# Fitting a nanobody to the UPF0235 protein RUI03_01760

How does a binder grip a surface that mixes small nonpolar side chains with charged ones? This site on RUI03_01760, a UPF0235 protein from Parvularcula sp. LCG005, places alanines, an isoleucine and a tyrosine among arginines and aspartates. Covering nonpolar groups releases water, whereas covering charges usually costs energy unless they gain polar partners.

Target sequence: MPDRTVFLRVTPGASRNAVGGVWIEPGGQRRLVVRVTTAPEKGKANDAVIKILARYLGVSKSSLTIEAGETDRNKRLRMTGLSDDAVARLNAAMSDE

Starting nanobody: QVQLVESGGGLVQAGGSLRLSCAASGSTFSISLMGWYRQAPGKQRDFLAVITRRGNAFYADSVKGRFTISRDNAKNTAYLQMNSLKVEDTAVYYCAALLRGELGPNYWGQGTQVTVSS

All structures and binding effects here are computed predictions, not experimental measurements. Residues are numbered sequentially along each chain, without an antibody numbering scheme. Each trial mutates the baseline, the best binder so far, and is compared with it.

## Trial 1: F29S and N106W

Q: Would swapping in F29S and N106W be an upgrade for binding?

A: Yes, a predicted upgrade, and both enter the baseline. In CDR3, Trp106 lies against target Arg89, replacing the hydrogen bond from Asn106. Aromatic faces often suit arginine's flat, charged end. CDR1 position 29 has no lasting target contact before or after, but neither mutation can be credited alone.

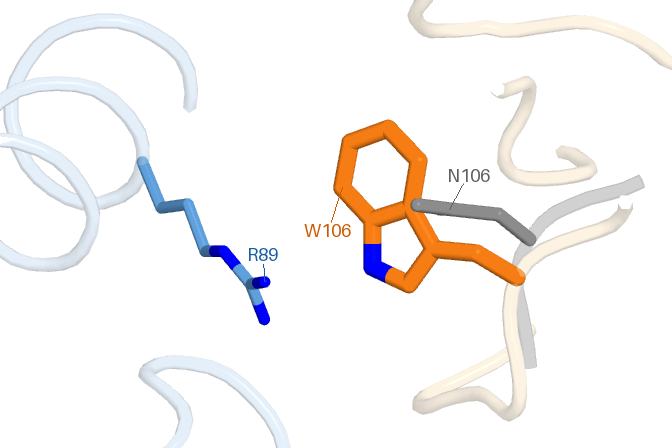
N106W beside target Arg89, with the old side chain gray, the new one orange and target residues blue. Only one of the repeated predictions is pictured each time, with dashes for its possible hydrogen bonds; the text counts only contacts that most of the models share.

## Trial 2: L33F

Q: Does L33F weaken binding?

A: Yes, greatly, in the prediction. Leu33 in CDR1 rests on target Ala92. With phenylalanine, no reliable bound arrangement emerges, so any crowding by the larger ring is conjecture.

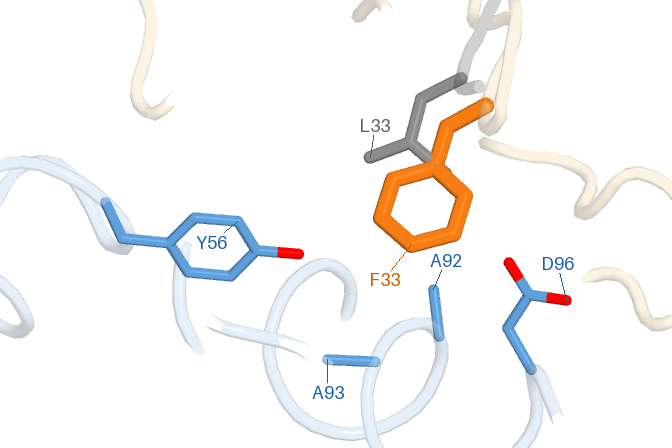
L33F with target Tyr56, Ala92, Ala93 and Asp96.

## Trial 3: G104W

Q: Is G104W beneficial, detrimental or neutral?

A: Detrimental, as modelled. The backbone of Gly104 in CDR3 hydrogen-bonds to target Arg55, whereas Trp104 only grazes that residue. Glycine may permit a loop shape that larger residues resist.

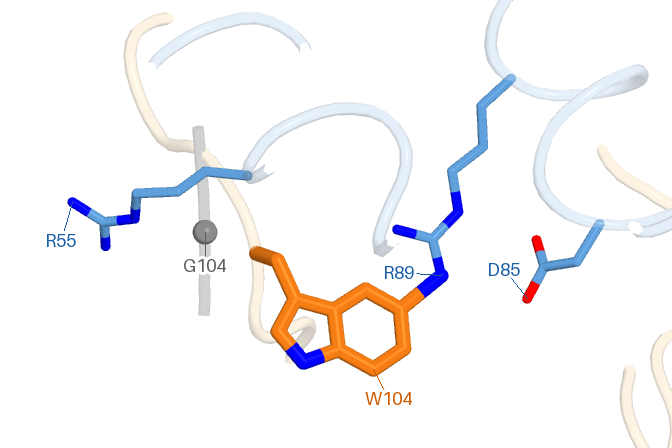
G104W with target Arg55, Asp85 and Arg89.

## Trial 4: R54L and G104W

Q: Are R54L and G104W together worth it?

A: Probably not; binding is predicted to fall. In CDR2, Arg54 lies against target Glu97, while Leu54 just brushes Asp96 and Glu97. Trp104 leans on target Arg55 without the backbone hydrogen bond, and binder Leu103 loses contact with that arginine. G104W is unfavorable alone, so this says little about R54L.

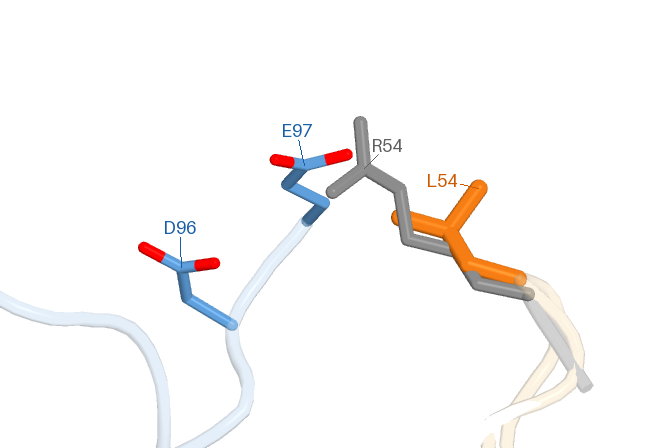
R54L with target Asp96 and Glu97.

## Trial 5: L33R and F58N

Q: Might the L33R and F58N variant be expected to bind more poorly?

A: Yes, much poorer binding is expected, with no dependable placement on the target. Leu33 and CDR2's Phe58 both cover target Ala92, and Phe58 also meets Ala88 and Asn91. Polar replacements plausibly suit these alanines badly, though the two effects cannot be separated.

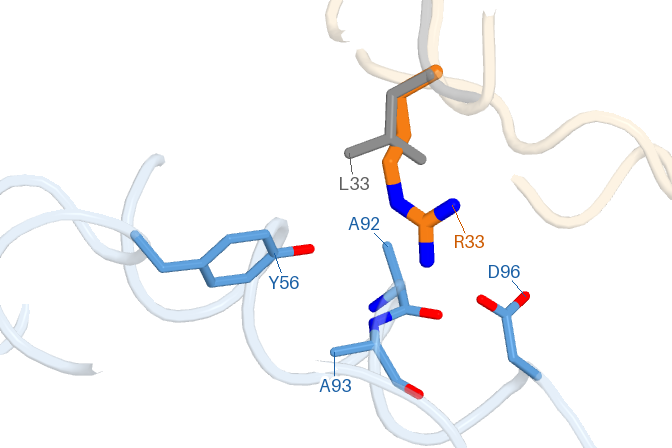
L33R, laid onto the earlier design's pose, with target Tyr56, Ala92, Ala93 and Asp96.

## Trial 6: L103S

Q: In the computational model, does L103S tighten or loosen the complex?

A: It loosens the modelled complex. Leu103 in CDR3 nestles against target Ala18, Ile52, Arg55 and Tyr56. Small, polar serine only skims this area, probably leaving nonpolar surface poorly covered. A new hydrogen bond from framework Tyr37 to target Arg89 does not compensate.

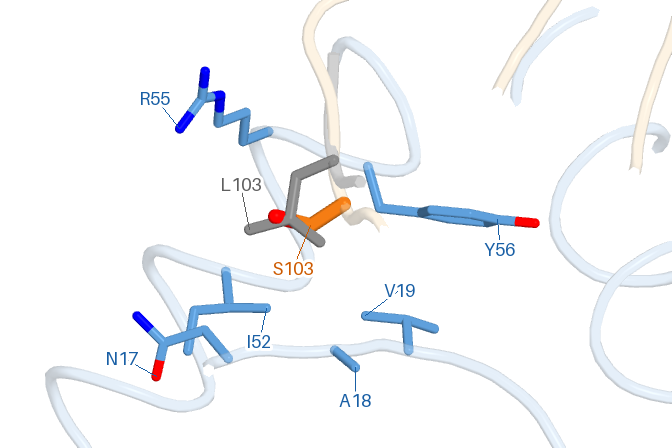
L103S with target Asn17, Ala18, Val19, Ile52, Arg55 and Tyr56.

## Trial 7: L98F and G101F

Q: Would swapping in L98F and G101F be an upgrade?

A: No, more of a wash in the prediction, so neither is kept. In CDR3, Phe98 meets target Tyr56 as leucine does, and Phe101 rests on target Arg16, which glycine hardly reaches. Binder Leu33 gains contact with Tyr56, and Tyr37 bonds to target Arg89. However, Leu103 trades its packing on target Arg55 and Tyr56 for a backbone hydrogen bond to Arg55. Gains and losses may cancel.

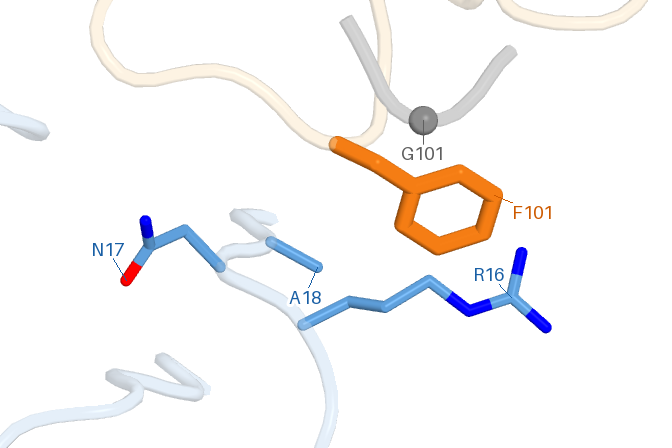
G101F with target Arg16, Asn17 and Ala18.

## Trial 8: W106D

Q: Does W106D weaken binding?

A: Yes, it is predicted to. Asp106 forms a salt bridge with target Arg89, and binder Tyr37 gains a hydrogen bond there. Yet the tryptophan packing disappears, and Leu103 loses target Tyr56. The charge pair may not repay the cost of shedding water and losing the ring.

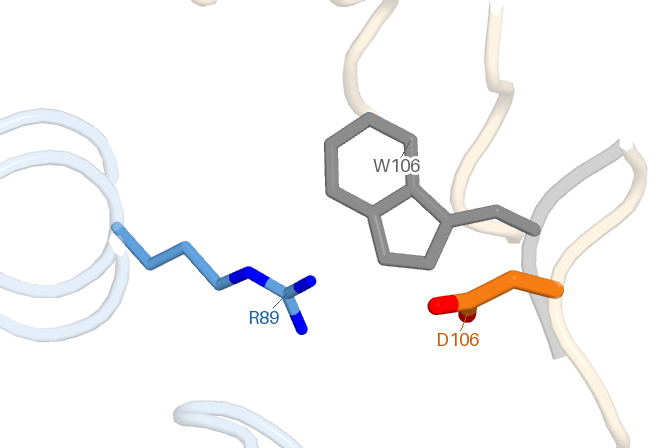
W106D with target Arg89.

## Trial 9: R54L

Q: Which label fits R54L alone: beneficial, detrimental or neutral?

A: Beneficial, as modelled, and it joins the baseline. Leu54 lies against both target Asp96 and Glu97, where arginine meets only Glu97, and binder Tyr37 gains a hydrogen bond to target Arg89. Removing a positive charge beside acids would ordinarily look unhelpful, so these contacts do not fully explain the gain.

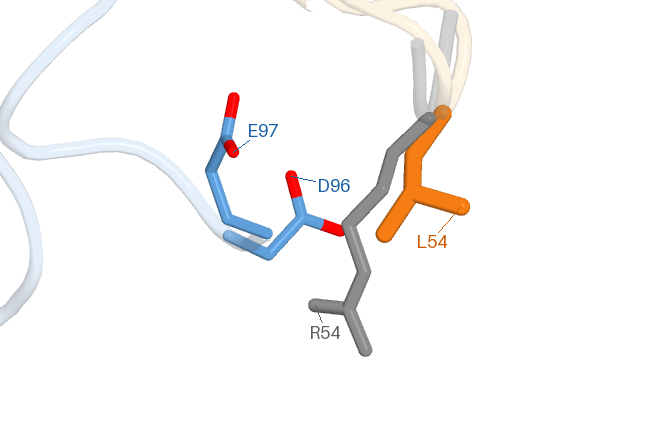
R54L with target Asp96 and Glu97.

## Trial 10: L33F

Q: With Leu54 in place, is L33F worth it?

A: Probably not; predicted binding falls sharply. Phe33 keeps leucine's contact with target Ala92, but framework Ala60 loses target Asp84 and Leu103 loses target Arg55. The ring may disturb the fit farther along the interface.

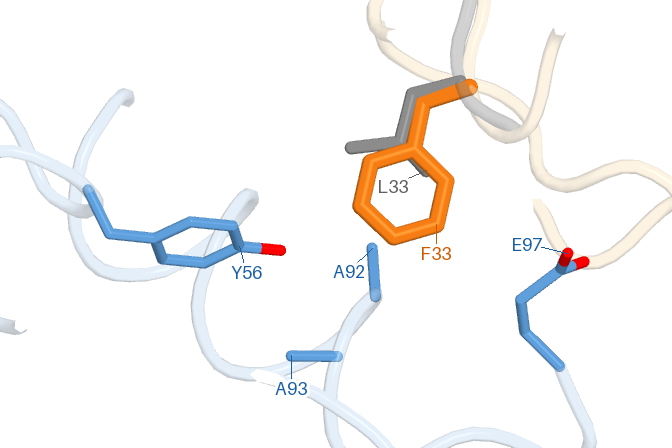
L33F with target Tyr56, Ala92, Ala93 and Glu97.

## Trial 11: V50M

Q: Might the V50M variant be expected to bind more poorly?

A: No; it should bind better by the model, and becomes the baseline. Val50 in CDR2 touches target Ala88, while Met50 also reaches Arg89. Its longer, flexible side chain probably fills more space along this helix, outweighing the lost hydrogen bond between binder Tyr37 and Arg89.

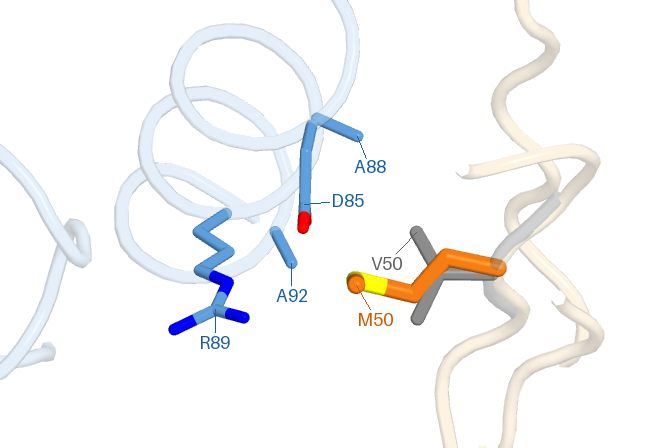
V50M with target Asp85, Ala88, Arg89 and Ala92.

## Trial 12: G104W

Q: With Met50 in place, does G104W tighten or loosen the modelled complex?

A: It loosens the modelled complex greatly. Trp104 presses against target Arg55, but glycine's backbone hydrogen bond is gone. Ring contact seems a poor substitute here.

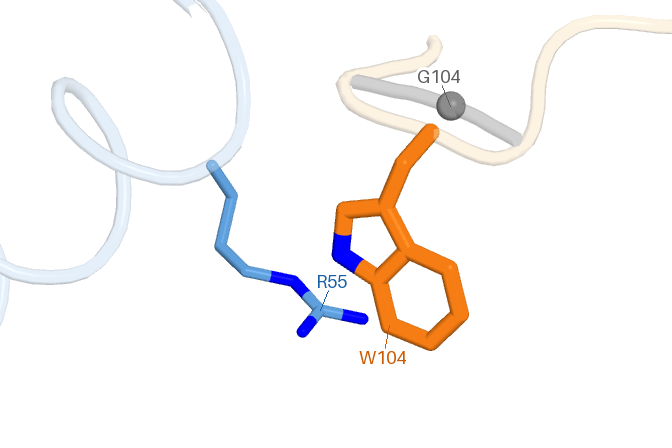
G104W with target Arg55.

## Trial 13: W106Y

Q: Would swapping in W106Y be an upgrade?

A: No, a predicted downgrade. Tyr106 keeps the packing on target Arg89 and adds a hydrogen bond. Elsewhere in CDR3, Leu98 loses target Tyr56, Leu103 loses target Val19, and Gly104 loses its bond to target Arg55. Tryptophan's larger ring may help position the whole loop.

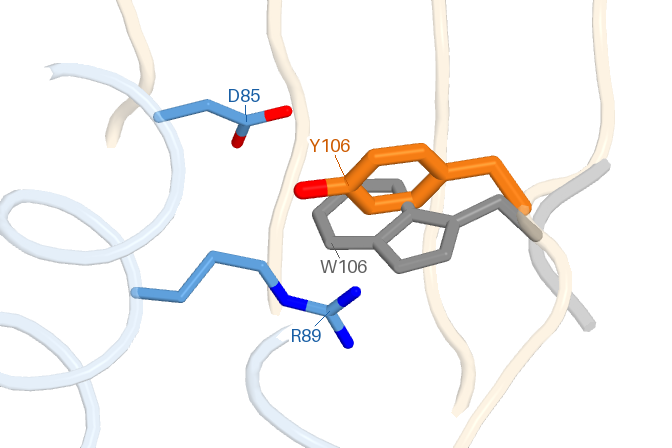
W106Y with target Asp85 and Arg89.

## Trial 14: L33F

Q: Does L33F weaken binding once Met50 is present?

A: Yes, in the prediction, though less severely than before. Both leucine and phenylalanine rest on target Ala92, so the contacts leave the loss unexplained.

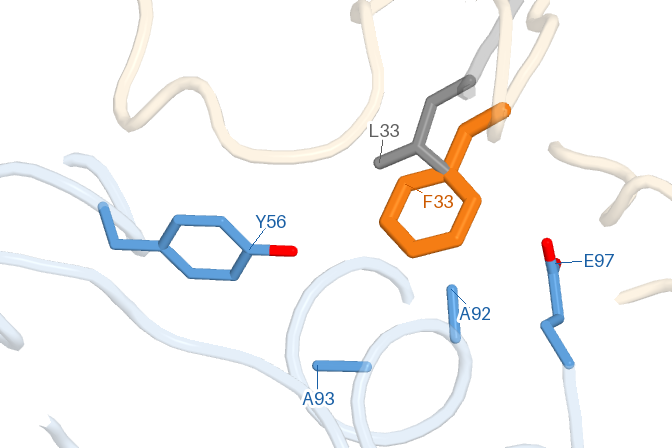
L33F with target Tyr56, Ala92, Ala93 and Glu97.

## Trial 15: L103S

Q: On this baseline, is L103S beneficial, detrimental or neutral?

A: Strongly detrimental, as modelled. Leu103 now spans target Ala18, Val19, Ile52, Arg55 and Tyr56, and serine retains only Tyr56. Neighboring Gly104 also loses its bond to Arg55, suggesting that leucine anchors this stretch of loop.

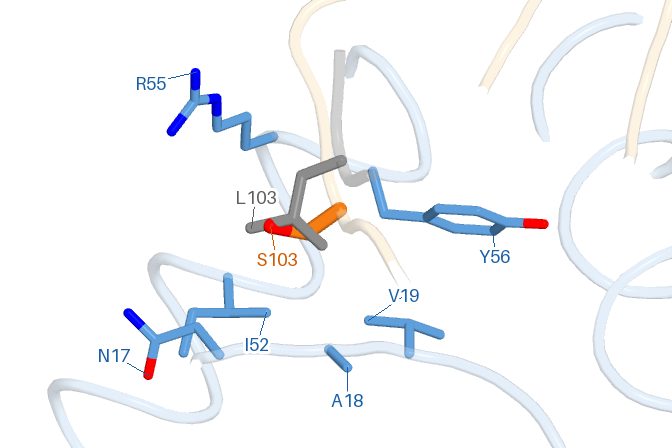
L103S with target Asn17, Ala18, Val19, Ile52, Arg55 and Tyr56.

## Trial 16: G104F

Q: Is G104F worth it for the binder?

A: Probably not; a large drop in binding is predicted. Phe104 loses the backbone hydrogen bond and scarcely meets target Arg55. The binder shifts, separating its Leu98 from target Tyr56 and its Leu103 from Arg55. Like tryptophan, phenylalanine seems too bulky here.

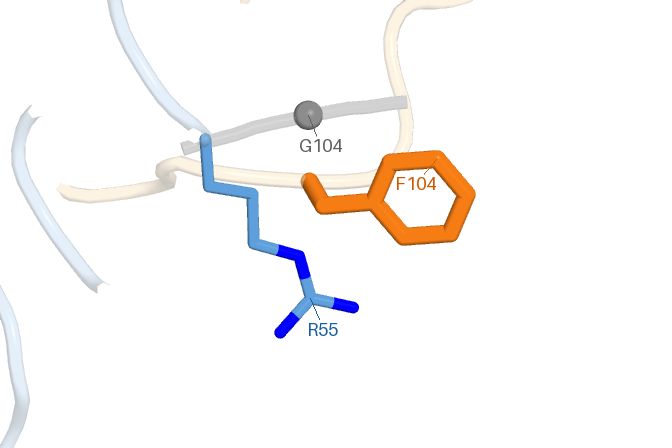
G104F with target Arg55.

## Trial 17: S32A and L103S

Q: Might the S32A and L103S variant be expected to bind more poorly?

A: Yes, far poorer binding is expected. In CDR1, Ala32 grazes target Glu97, where serine has no stable contact. Ser103 gives up leucine's packing for a hydrogen bond between its backbone and that of target Tyr56. Binder Tyr37 bonds to target Arg89, but Gly104 releases target Arg55. L103S alone is similarly costly, so it probably accounts for the loss.

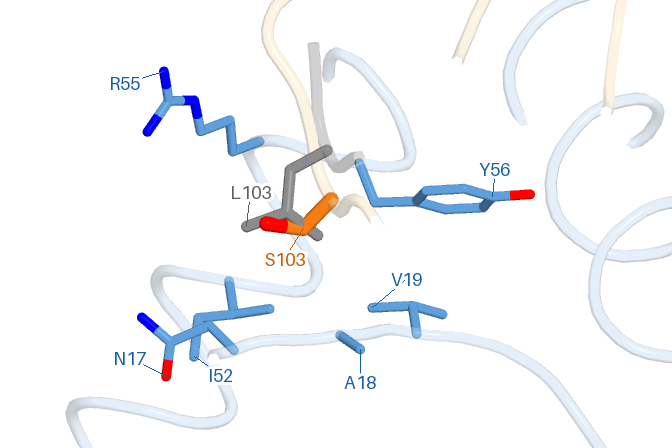
L103S with target Asn17, Ala18, Val19, Ile52, Arg55 and Tyr56.

## What this target wants

The best design is the baseline from trial 11, carrying F29S, V50M, R54L and N106W. It is predicted to bind far better than the starting nanobody, with a confidently modelled interface.

Final nanobody: QVQLVESGGGLVQAGGSLRLSCAASGSTSSISLMGWYRQAPGKQRDFLAMITRLGNAFYADSVKGRFTISRDNAKNTAYLQMNSLKVEDTAVYYCAALLRGELGPWYWGQGTQVTVSS

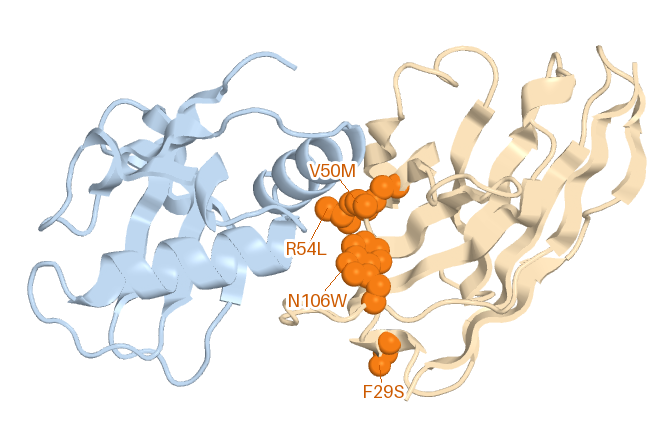
The whole final complex, with the target pale blue, the binder pale orange and side chains that differ from the start as orange spheres.

The predictions favor nonpolar cover along the target helix bearing Ala88, Arg89 and Ala92, supplied by binder Leu33, Met50, Phe58 and Trp106. Position 50 favors methionine over valine, and position 106 favors tryptophan over tyrosine or aspartate. Binder Tyr37, Phe47, Thr52, Ala60 and Asp61 also meet the stretch from target Asp84 to Ala92, but their alternatives are untested. Leucine is favored over arginine at binder position 54, although it is not among the final model's steady contacts.

On the neighboring patch, the predictions favor hydrophobic Leu103 against target Ala18, Val19, Ile52, Arg55 and Tyr56. Binder Leu98 adds cover on Tyr56, while the backbones of Gly101 and Gly104 bond to target Arg16 and Arg55, respectively.

They disfavor phenylalanine at binder position 33, serine at 103, aromatic rings at 104, and polar replacements at 33 and 58 together. In these models, an added hydrogen bond or salt bridge does not make up for lost packing at 103 or 106.